A nanobody against an LpdD-like chaperone-like domain

On one helix of this target, a single glutamate sits among an arginine and two lysines. A binder that lands here meets a mostly positive surface with one acid set into it, and leucines close by. The target is the LpdD-like chaperone-like domain-containing protein from Eubacteriales, and the binder is a nanobody, whose three CDR loops make most of the contacts. Structures and outcomes here are all computed, not measured, and any of them could be mistaken.

Target sequence: MKNYMIKRQAYGYEIQACITKMPKDIHILLTGGNLPHIGAVSIFEEGREKVFVQLPEHKDGVVSQRWAKELSKLLNRQVTVNCGIHYDDLTKDQIEELVKLTEEMLKEAIKILQ

Starting nanobody: EVQLVESGGGLVQAGGSLRLSCAASGFTVSDYNMYWYRQAPGKEREWVAAITEDGNTFYADSVKGRFTISRDNSKNTVYLQMNSLKPEDTAVYYCNVDILTGGYGFEDYWGQGTQVTVSS

Computed backbone of the complex, before any changes:
């Protein structure tokens, strides 16, 4: 079992991915912002959704689904992603930039987990 | 508009080879991970191969050593070279991509597929 950490800075706060690689699974805790709070959980295997839960008024599912889907396709493992990135008072454009930042982090995760 | 068009399927004897093509339009193939799937009659669609935007390749265990995914960025096309074909490789083969559209949403795109039939 191996652990990895990916960190970025955005809008005054840290975003991090805590990654645990197991023989048949990968677990990822994605957190960030000024008041991190888990808003979504995704479990994918071979690009297929097994579980998706998103709490009311949360959009963390965009990120949790994307990461779980892509990693489960590439790494031939069941992938579980918990996502809790929370920022007060971001504009829509800033939220889009955060999603792009998580895409950069995903590319790094793919390289690390190969 | 995003489109994926598969071609190159056909009837081939066991032990033979085929090369499938997936011509893409509406996006650049090197910007995304690209996938091949297949679906045999009465079965669920299954993952076969992937190529990442950086060019790394991945394969299902059932096809490792026999199939090769590649791409030609100048033609915006992804290929699946299938060697040492077996009757169990008989399926419709699909090209797939998951693309960022409109703000921060992701959309799954599939081609219409190309039939591969491997006779014993």
């Amino acid at each position: 079992m191996k652990n990895y950490m990916i960190k970025r800075q955005a809008y005054g706060y840290e975003i991090q991915a805590c990654i645990t690689k197991m023989p048949k699974d990968i677990h990822i805790l994605l957190t960030g912002g000024n008041l991190p709070h888990i808003g979504a959980v995704s479990i994918f295997e071979e690009g297929r959704e097994k579980v998706f839960v998103q709490l009311p008024e949360h959009k963390d599912g965009v990120v949790s689904q994307r990461w779980a889907k892509e990693l489960s396709k590439l790494l031939n493992r069941q992938v579980t992603v918990n996502c809790g990135i929370h920022y007060d008072d971001l504009t829509k454009d800033q939220i889009e930039e955060l999603v792009k930042l998580t895409e950069e982090m995903l590319k790094e995760a793919i390289k690390i987990l190969q | 508009e995003v489109q994926l068009v598969e071609s190159g399927g056909g009837l081939v004897q066991a032990g033979g080879s085929l090369r499938l093509s997936c011509a893409a339009s509406g996006f650049t193939v090197s910007d995304y991970n690209m996938y091949w799937y297949r679906q045999a009659p009465g079965k669920e669609r299954e993952w076969v191969a992937a190529i990442t935007e950086d060019g790394n390749t991945f394969y299902a265990d059932s096809v490792k050593g026999r199939f090769t995914i590649s791409r030609d960025n100048s033609k915006n096309t992804v290929y699946l070279q299938m060697n040492s074909l077996k009757p169990e490789d008989t399926a419709v083969y699909y090209c797939n991509v998951d693309i960022l559209t409109g703000g921060y949403g992701f959309e799954d795109y599939w081609g219409q597929g190309t039939q591969v039939t491997v006779s014993s």

Residues are numbered sequentially along each chain, not by an antibody scheme. The glutamate is Glu70 of the target, and its basic neighbors are Arg66, Lys69 and Lys73. In the starting model, Asn33 and Tyr35 in CDR1 hydrogen-bond to Glu70, Asp98 in CDR3 forms salt bridges with Arg66 and Lys69, and Glu53 in CDR2 forms one with Lys107. Tyr104 and Phe106 in CDR3 cover Val99, Arg66 and Glu103. Each candidate below changes the best design so far, called the baseline.

1. The first candidate carried two mutations, Asn56 to Ser in CDR2 and Asp98 to His in CDR3. Asn56 lay against the target's Gln114. Asp98 bridged Arg66 and Lys69, with its like charge close to Glu70. By the model, the candidate was less likely to bind, so the starting design remained the baseline. No reliable pose came out, so the new contacts are unknown. One likely reason is that histidine, neutral or positive, cannot supply the negative charge that faced two basic residues.

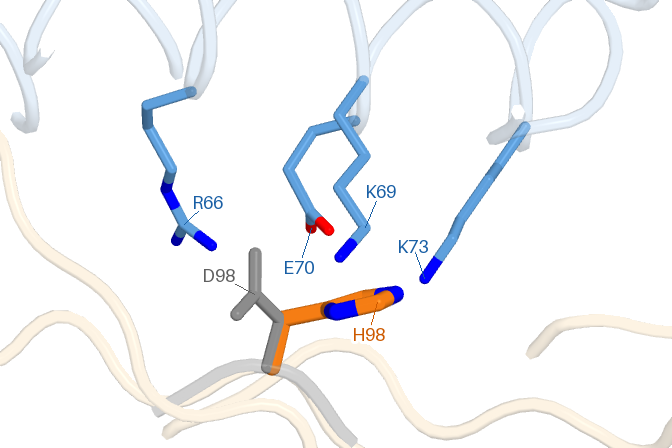
Asp98 to His, with the old side chain in gray, the new one in orange and the target's Arg66, Lys69, Glu70 and Lys73 in blue, the variant laid onto the earlier pose. The close-ups each come from a single predicted structure, whose polar contacts are dashed; a bond that most other predictions lack is treated as absent in the text.

2. Next came a single mutation in CDR2, Phe58 to Lys. The phenylalanine rested on the target's Leu74 and Gln114. Predicted affinity rose, and Lys58 was carried into the baseline. The lysine still lay along Leu74 but gave up Gln114, while Phe106, unchanged, gained contact with Val99. These contacts do not clearly explain the gain.

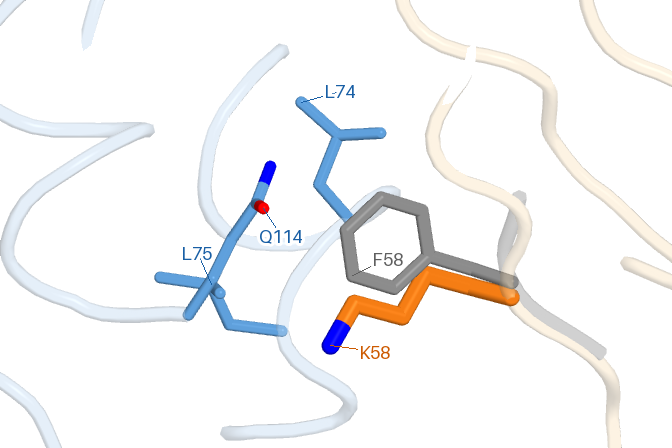
Phe58 to Lys beside the target's Leu74, Leu75 and Gln114.

3. This candidate paired Tyr35 to Phe in CDR1 with Asp108 to Glu in CDR3. Tyr35 hydrogen-bonded to Glu70 and packed against Glu70, Lys73 and Leu74, and Asp108 formed a salt bridge with Lys69. The pair was expected to enhance affinity, and both mutations were kept. Phe35 held the same packing without the hydrogen bond, and Glu108 preserved the salt bridge. Nearby, Asp98 exchanged its contacts with Arg66 for a salt bridge with Lys73, and Phe106 let go of Val62. Both swaps are conservative in size or charge, which probably helped the site tolerate them, but which one brought the gain is open.

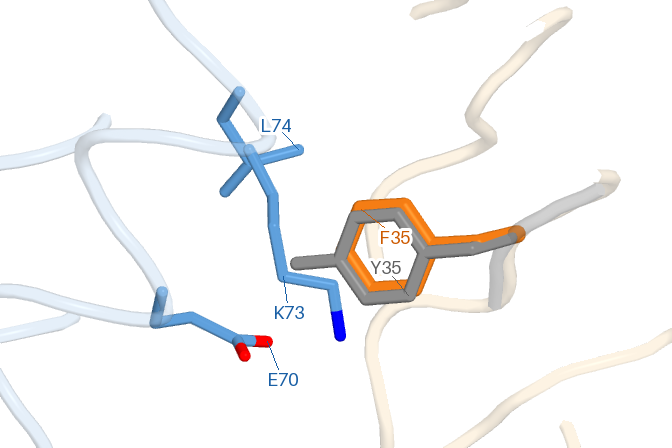
Tyr35 to Phe beside the target's Glu70, Lys73 and Leu74.

4. A lone CDR2 mutation followed, Thr52 to Asn. The threonine came near Leu74 and Gln114 without a firm hold on either. The model rated the candidate more likely to bind, and Asn52 joined the baseline. The asparagine hydrogen-bonded to Gln114 and lay against it. A polar amide meeting another polar amide is a plausible source of the improvement.

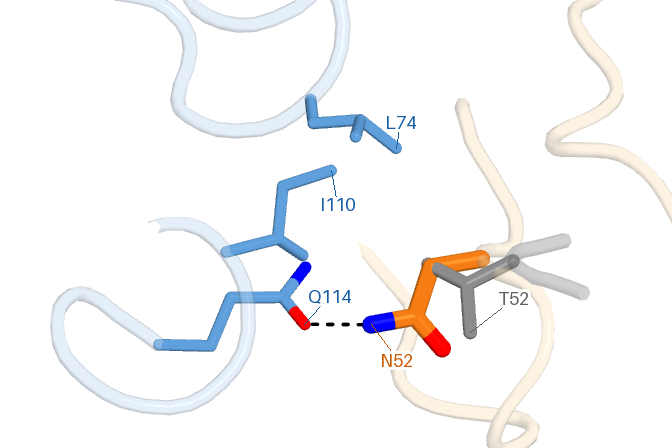
Thr52 to Asn beside the target's Leu74, Ile110 and Gln114.

5. Here Ile51 to Val in CDR2 was combined with Asp98 to Gly in CDR3. Ile51 only grazed Leu74, whereas Asp98 now bridged Lys69 and Lys73, still close to Glu70. The combination was predicted to be strongly harmful, and the baseline stood. The model could not place the variant with confidence. Glycine has no side chain to carry a charge, so the loss of both salt bridges may be to blame.

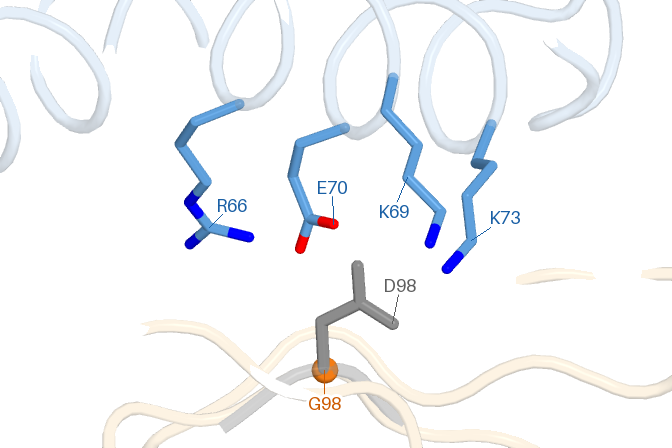
Asp98 to Gly near the target's Arg66, Lys69, Glu70 and Lys73, the variant laid onto the earlier pose.

6. Three mutations arrived together: Phe35 to Arg in CDR1, Glu53 to Gln in CDR2 and Gly103 to Trp in CDR3. Phe35 covered Glu70, Lys73 and Leu74, Glu53 held a salt bridge with Lys107, and Gly103 sat loosely near Glu96 and Lys100. Predicted affinity fell sharply, and none was adopted. With no trustworthy pose, the three cannot be told apart. Arginine in place of an aromatic ring, with Lys73 close by, looks like one probable cost.

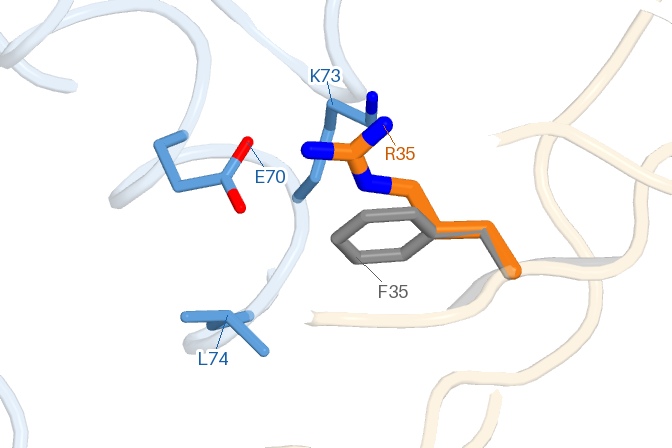
Phe35 to Arg near the target's Glu70, Lys73 and Leu74, the variant laid onto the earlier pose.

7. All three mutations in this candidate fell in CDR3: Gly103 to Trp, Tyr104 to Asn and Phe106 to Lys. Gly103 had only light contact with Glu96 and Lys100. Tyr104 packed against Val62, Glu96 and Val99, and Phe106 against Arg66 and Glu103. The model considered the candidate much less likely to bind, and the baseline was unchanged. It offered no dependable pose. Asparagine is small and polar, so it probably could not replace the tyrosine ring over two valines.

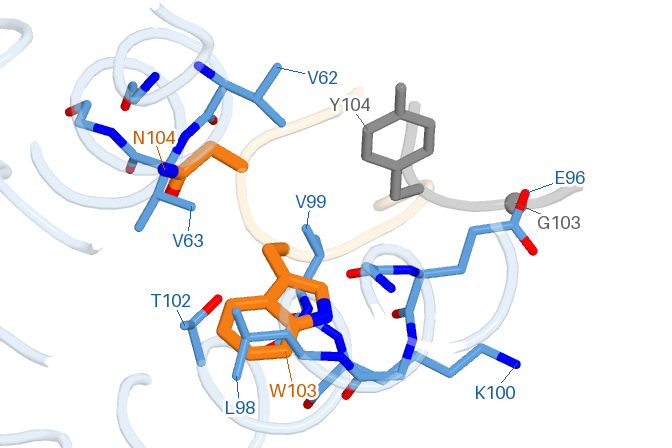
Gly103 to Trp and Tyr104 to Asn near the target's Val62, Glu96, Val99 and Lys100, the variant laid onto the earlier pose.

8. Two CDR2 mutations were tested together, Asp54 to Trp and Asn56 to Gln. Asp54 hovered near Lys111 with little contact, and Asn56 hydrogen-bonded to Gln114. The pair was predicted to be helpful, and both entered the baseline. Trp54 spread over Lys107, Ile110 and Lys111, while Gln56 lost the hydrogen bond and kept only slight contact with Gln114. The broad new aromatic surface is the likelier source of the gain, though the two were not separated.

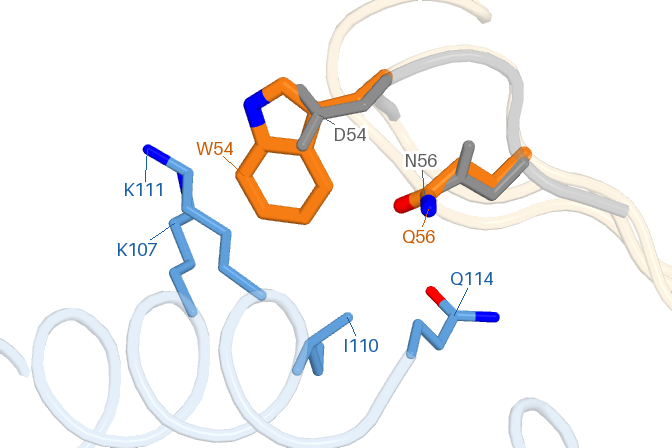
Asp54 to Trp and Asn56 to Gln beside the target's Lys107, Ile110, Lys111 and Gln114.

9. This candidate joined Tyr59 to Gln in CDR2 with Ile99 to Val and Gly103 to Ser in CDR3. Tyr59 made a passing contact with Asn76, Ile99 had no lasting contact with the target, and Gly103 came near Glu96. Predicted affinity rose again, and all three were retained. Neither Gln59 nor Val99 of the binder settled on the target, but Ser103 hydrogen-bonded to Glu96 and packed against it. A small polar side chain beside an acid may account for the improvement.

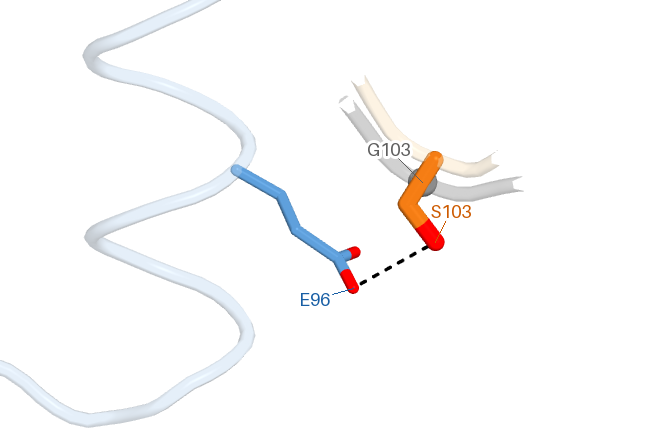
Gly103 to Ser beside the target's Glu96.

10. A single mutation revisited CDR2, Asn52 to Gln. The asparagine hydrogen-bonded to Gln114. By the model, the longer side chain made binding much less likely, so Asn52 stayed. Yet Gln52 kept that hydrogen bond, and Gln56 gained one to the same residue. The losses lay elsewhere: Trp47 came off Lys73, Ala50 off Leu74 and Lys58 off Asn76. The extra length may have disturbed this packing, though so large a drop is not fully explained.

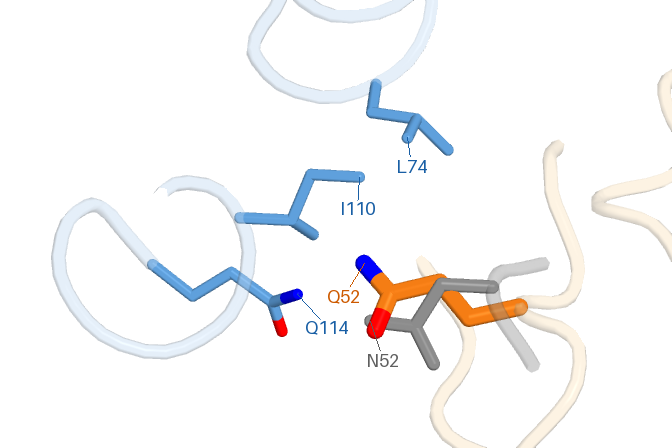
Asn52 to Gln beside the target's Leu74, Ile110 and Gln114.

11. Asn33 to Lys in CDR1 was combined with Asn52 to Ser and Trp54 to Asp in CDR2. Asn33 hydrogen-bonded to Glu70 and touched Leu74, Asn52 hydrogen-bonded to Gln114, and Trp54 covered Lys107, Ile110 and Lys111. The trio was expected to reduce affinity greatly, and the baseline held. Its pose was too uncertain to read. Aspartate cannot replace tryptophan's large aromatic surface, which may be part of the cost.

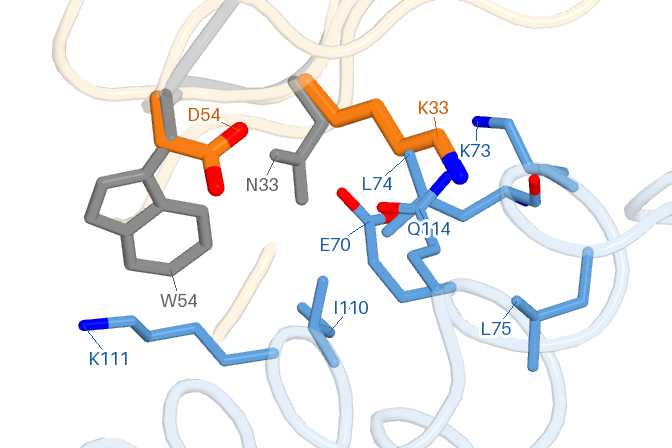
Asn33 to Lys and Trp54 to Asp near the target's Glu70, Leu74, Ile110 and Lys111, the variant laid onto the earlier pose.

12. Two CDR2 positions changed here, Glu53 to His and Gln56 to Arg. Glu53 packed against Lys107 and formed a salt bridge with it, and Gln56 had slight contact with Gln114. The candidate was predicted to be harmful, and neither mutation was kept. Arg56 did gain packing on Gln114 and a hydrogen bond to its backbone, and Asn33 moved onto Glu70. His53, however, was left with only a faint contact to Lys107. The lost negative charge probably outweighed the gains.

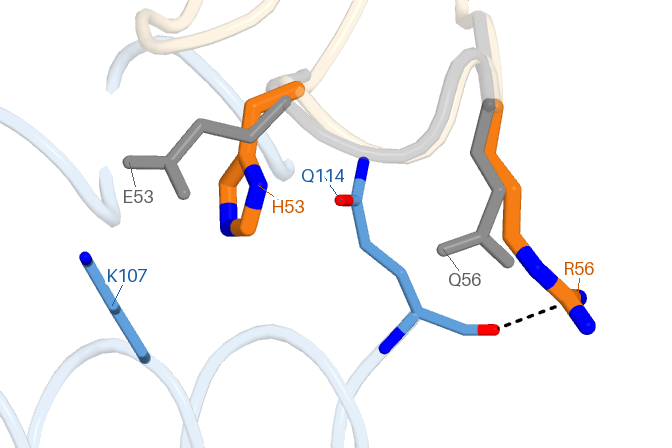
Gln56 to Arg and Glu53 to His beside the target's Lys107 and Gln114.

13. The next candidate altered Phe35 to Leu in CDR1, Ala50 to Val in CDR2 and Phe106 to Val in CDR3. Phe35 lay over Glu70, Lys73 and Leu74, Ala50 touched Leu74, and Phe106 rested on Arg66 and Glu103. Predicted affinity dropped steeply, leaving the baseline as it was. No pose could be relied on. Two aromatic rings were lost at once, and the smaller aliphatic side chains may not have filled their places.

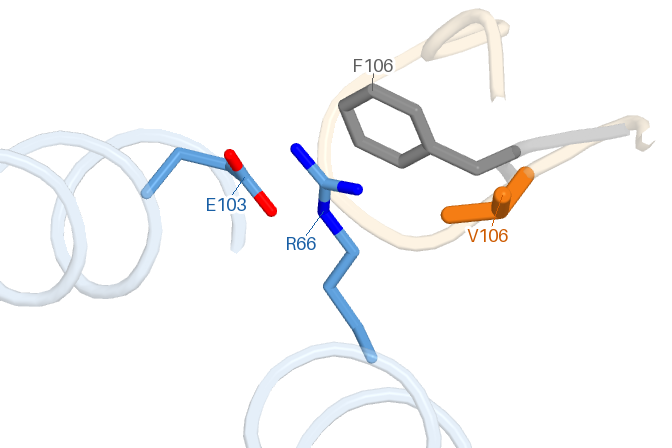
Phe106 to Val near the target's Arg66 and Glu103, the variant laid onto the earlier pose.

14. Larger aromatics were introduced in all three CDRs: Asn33 to Tyr, Glu53 to Trp and Ser103 to Tyr. Asn33 hydrogen-bonded to Glu70 and touched Leu74, Glu53 bridged Lys107, and Ser103 hydrogen-bonded to Glu96. The model judged binding far less likely, and all three were dropped. It gave no pose firm enough to interpret. Tryptophan carries no charge to pair with Lys107, one plausible part of the loss.

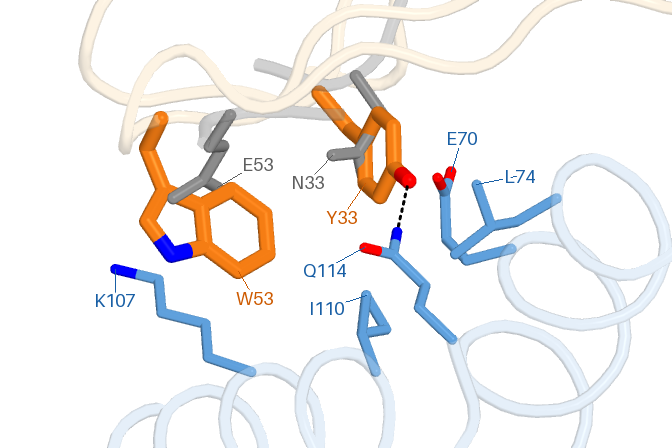
Asn33 to Tyr and Glu53 to Trp near the target's Glu70, Leu74, Lys107 and Ile110.

15. Asn52 to Asp in CDR2 was joined by Ser103 to Gln and Tyr104 to Trp in CDR3. Asn52 hydrogen-bonded to Gln114, Ser103 to Glu96, and Tyr104 packed against Val62, Glu96 and Val99. The combination was predicted to be severely harmful, and the baseline survived. Gln103 kept the contacts of Ser103, and Trp104 kept both valines but not Glu96. Asp52 lost its hydrogen bond, while Ala50 came away from Leu74 and Lys58 from Asn76. The weakened CDR2 contacts are a likely factor, but the three mutations cannot be separated.

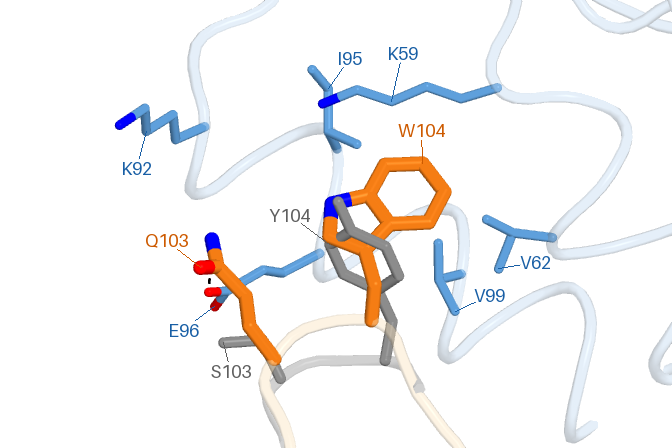
Tyr104 to Trp and Ser103 to Gln beside the target's Val62, Glu96 and Val99.

16. CDR3 changed at three places: Asn96 to Asp, Asp98 to Thr and Tyr104 to Lys. Asn96 hydrogen-bonded to Lys73, Asp98 bridged Lys69 and Lys73, and Tyr104 packed against Val62, Glu96 and Val99. Predicted affinity fell by a large margin, so the baseline was retained. Asp96 gained a salt bridge with Lys73, Tyr37 reached Lys73, and Phe106 reached Val62 and Val99. But Thr98 was left with a glancing contact to Arg66, and Lys104 had no steady contact at all. The neutral threonine probably cost more than the new aspartate returned.

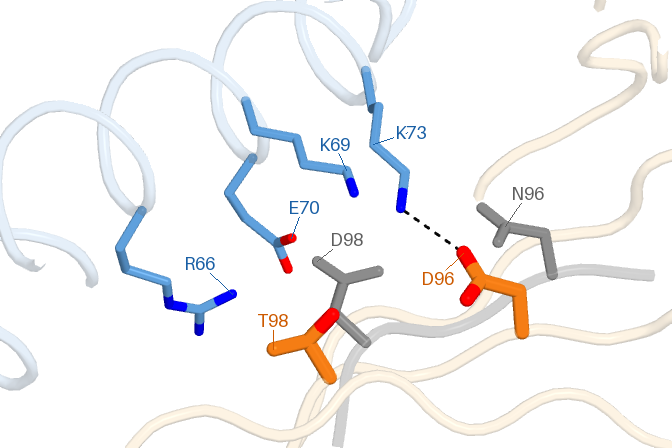
Asp98 to Thr and Asn96 to Asp beside the target's Arg66, Lys69, Glu70 and Lys73.

17. Another CDR3 pair was Phe106 to Leu and Glu108 to Arg. Phe106 packed against Arg66 and Glu103, and Glu108 formed a salt bridge with Lys69. The pair was expected to reduce affinity strongly, and neither was accepted. The model reached no confident placement. Arginine would set a positive charge against Lys69, a probable source of repulsion.

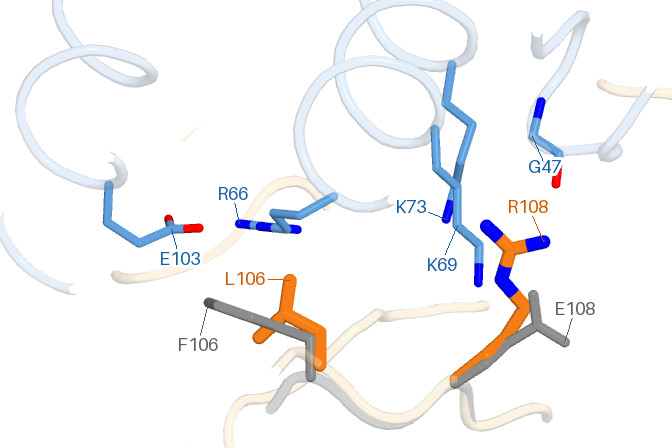
Phe106 to Leu and Glu108 to Arg near the target's Arg66, Lys69 and Glu103, the variant laid onto the earlier pose.

The overall best design is therefore the baseline set by candidate 9. It carries Phe35, Asn52, Trp54, Gln56, Lys58, Gln59, Val99, Ser103 and Glu108, and the model rates it far more likely to bind than the starting design.

Final nanobody: EVQLVESGGGLVQAGGSLRLSCAASGFTVSDYNMFWYRQAPGKEREWVAAINEWGQTKQADSVKGRFTISRDNSKNTVYLQMNSLKPEDTAVYYCNVDVLTGSYGFEEYWGQGTQVTVSS

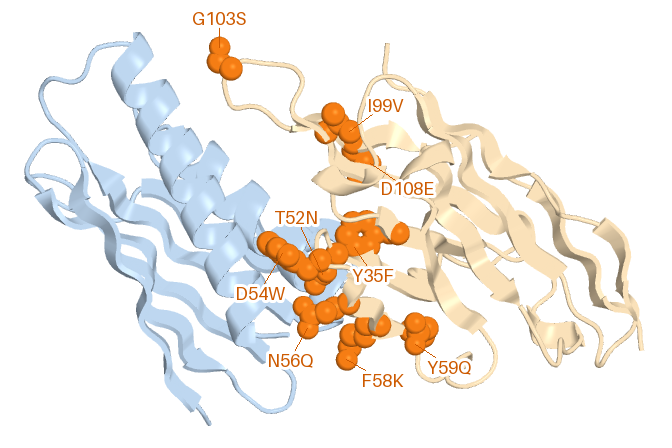
The whole final complex, with the target in pale blue, the binder in pale orange and the side chains that differ from the start as orange spheres.

What this target wants from a binder, as far as the predictions show, is negative charge over its basic residues and aromatic surface between them. They favor an acid at 98 for Lys69 and Lys73, at 53 for Lys107 and at 108 for Lys69. Every neutral or basic replacement tried at these positions sat in a losing candidate, though always with other mutations.

They also favor aromatic side chains at 35 over Glu70, Lys73 and Leu74, at 54 over Lys107, Ile110 and Lys111, at 104 over Val62 and Val99, and at 106 over Arg66 and Glu103. Aromaticity alone may not suffice, since tryptophan at 104 was also in a losing combination.

Smaller polar side chains suit other places. Asparagine at 52, facing Gln114, has the clearest support, because it beat threonine and glutamine in single changes. Asparagine at 33, near Glu70, and serine at 103, near Glu96, are favored more tentatively. Lysine at 58 also won alone, for reasons the contacts leave unclear.

The predictions advise against removing the acids, trading the key aromatics for small or basic side chains, and lengthening the residue at 52. They also caution against counting contacts one by one: Gln52 kept its hydrogen bond and Arg56 gained one, yet both candidates were predicted to bind less well.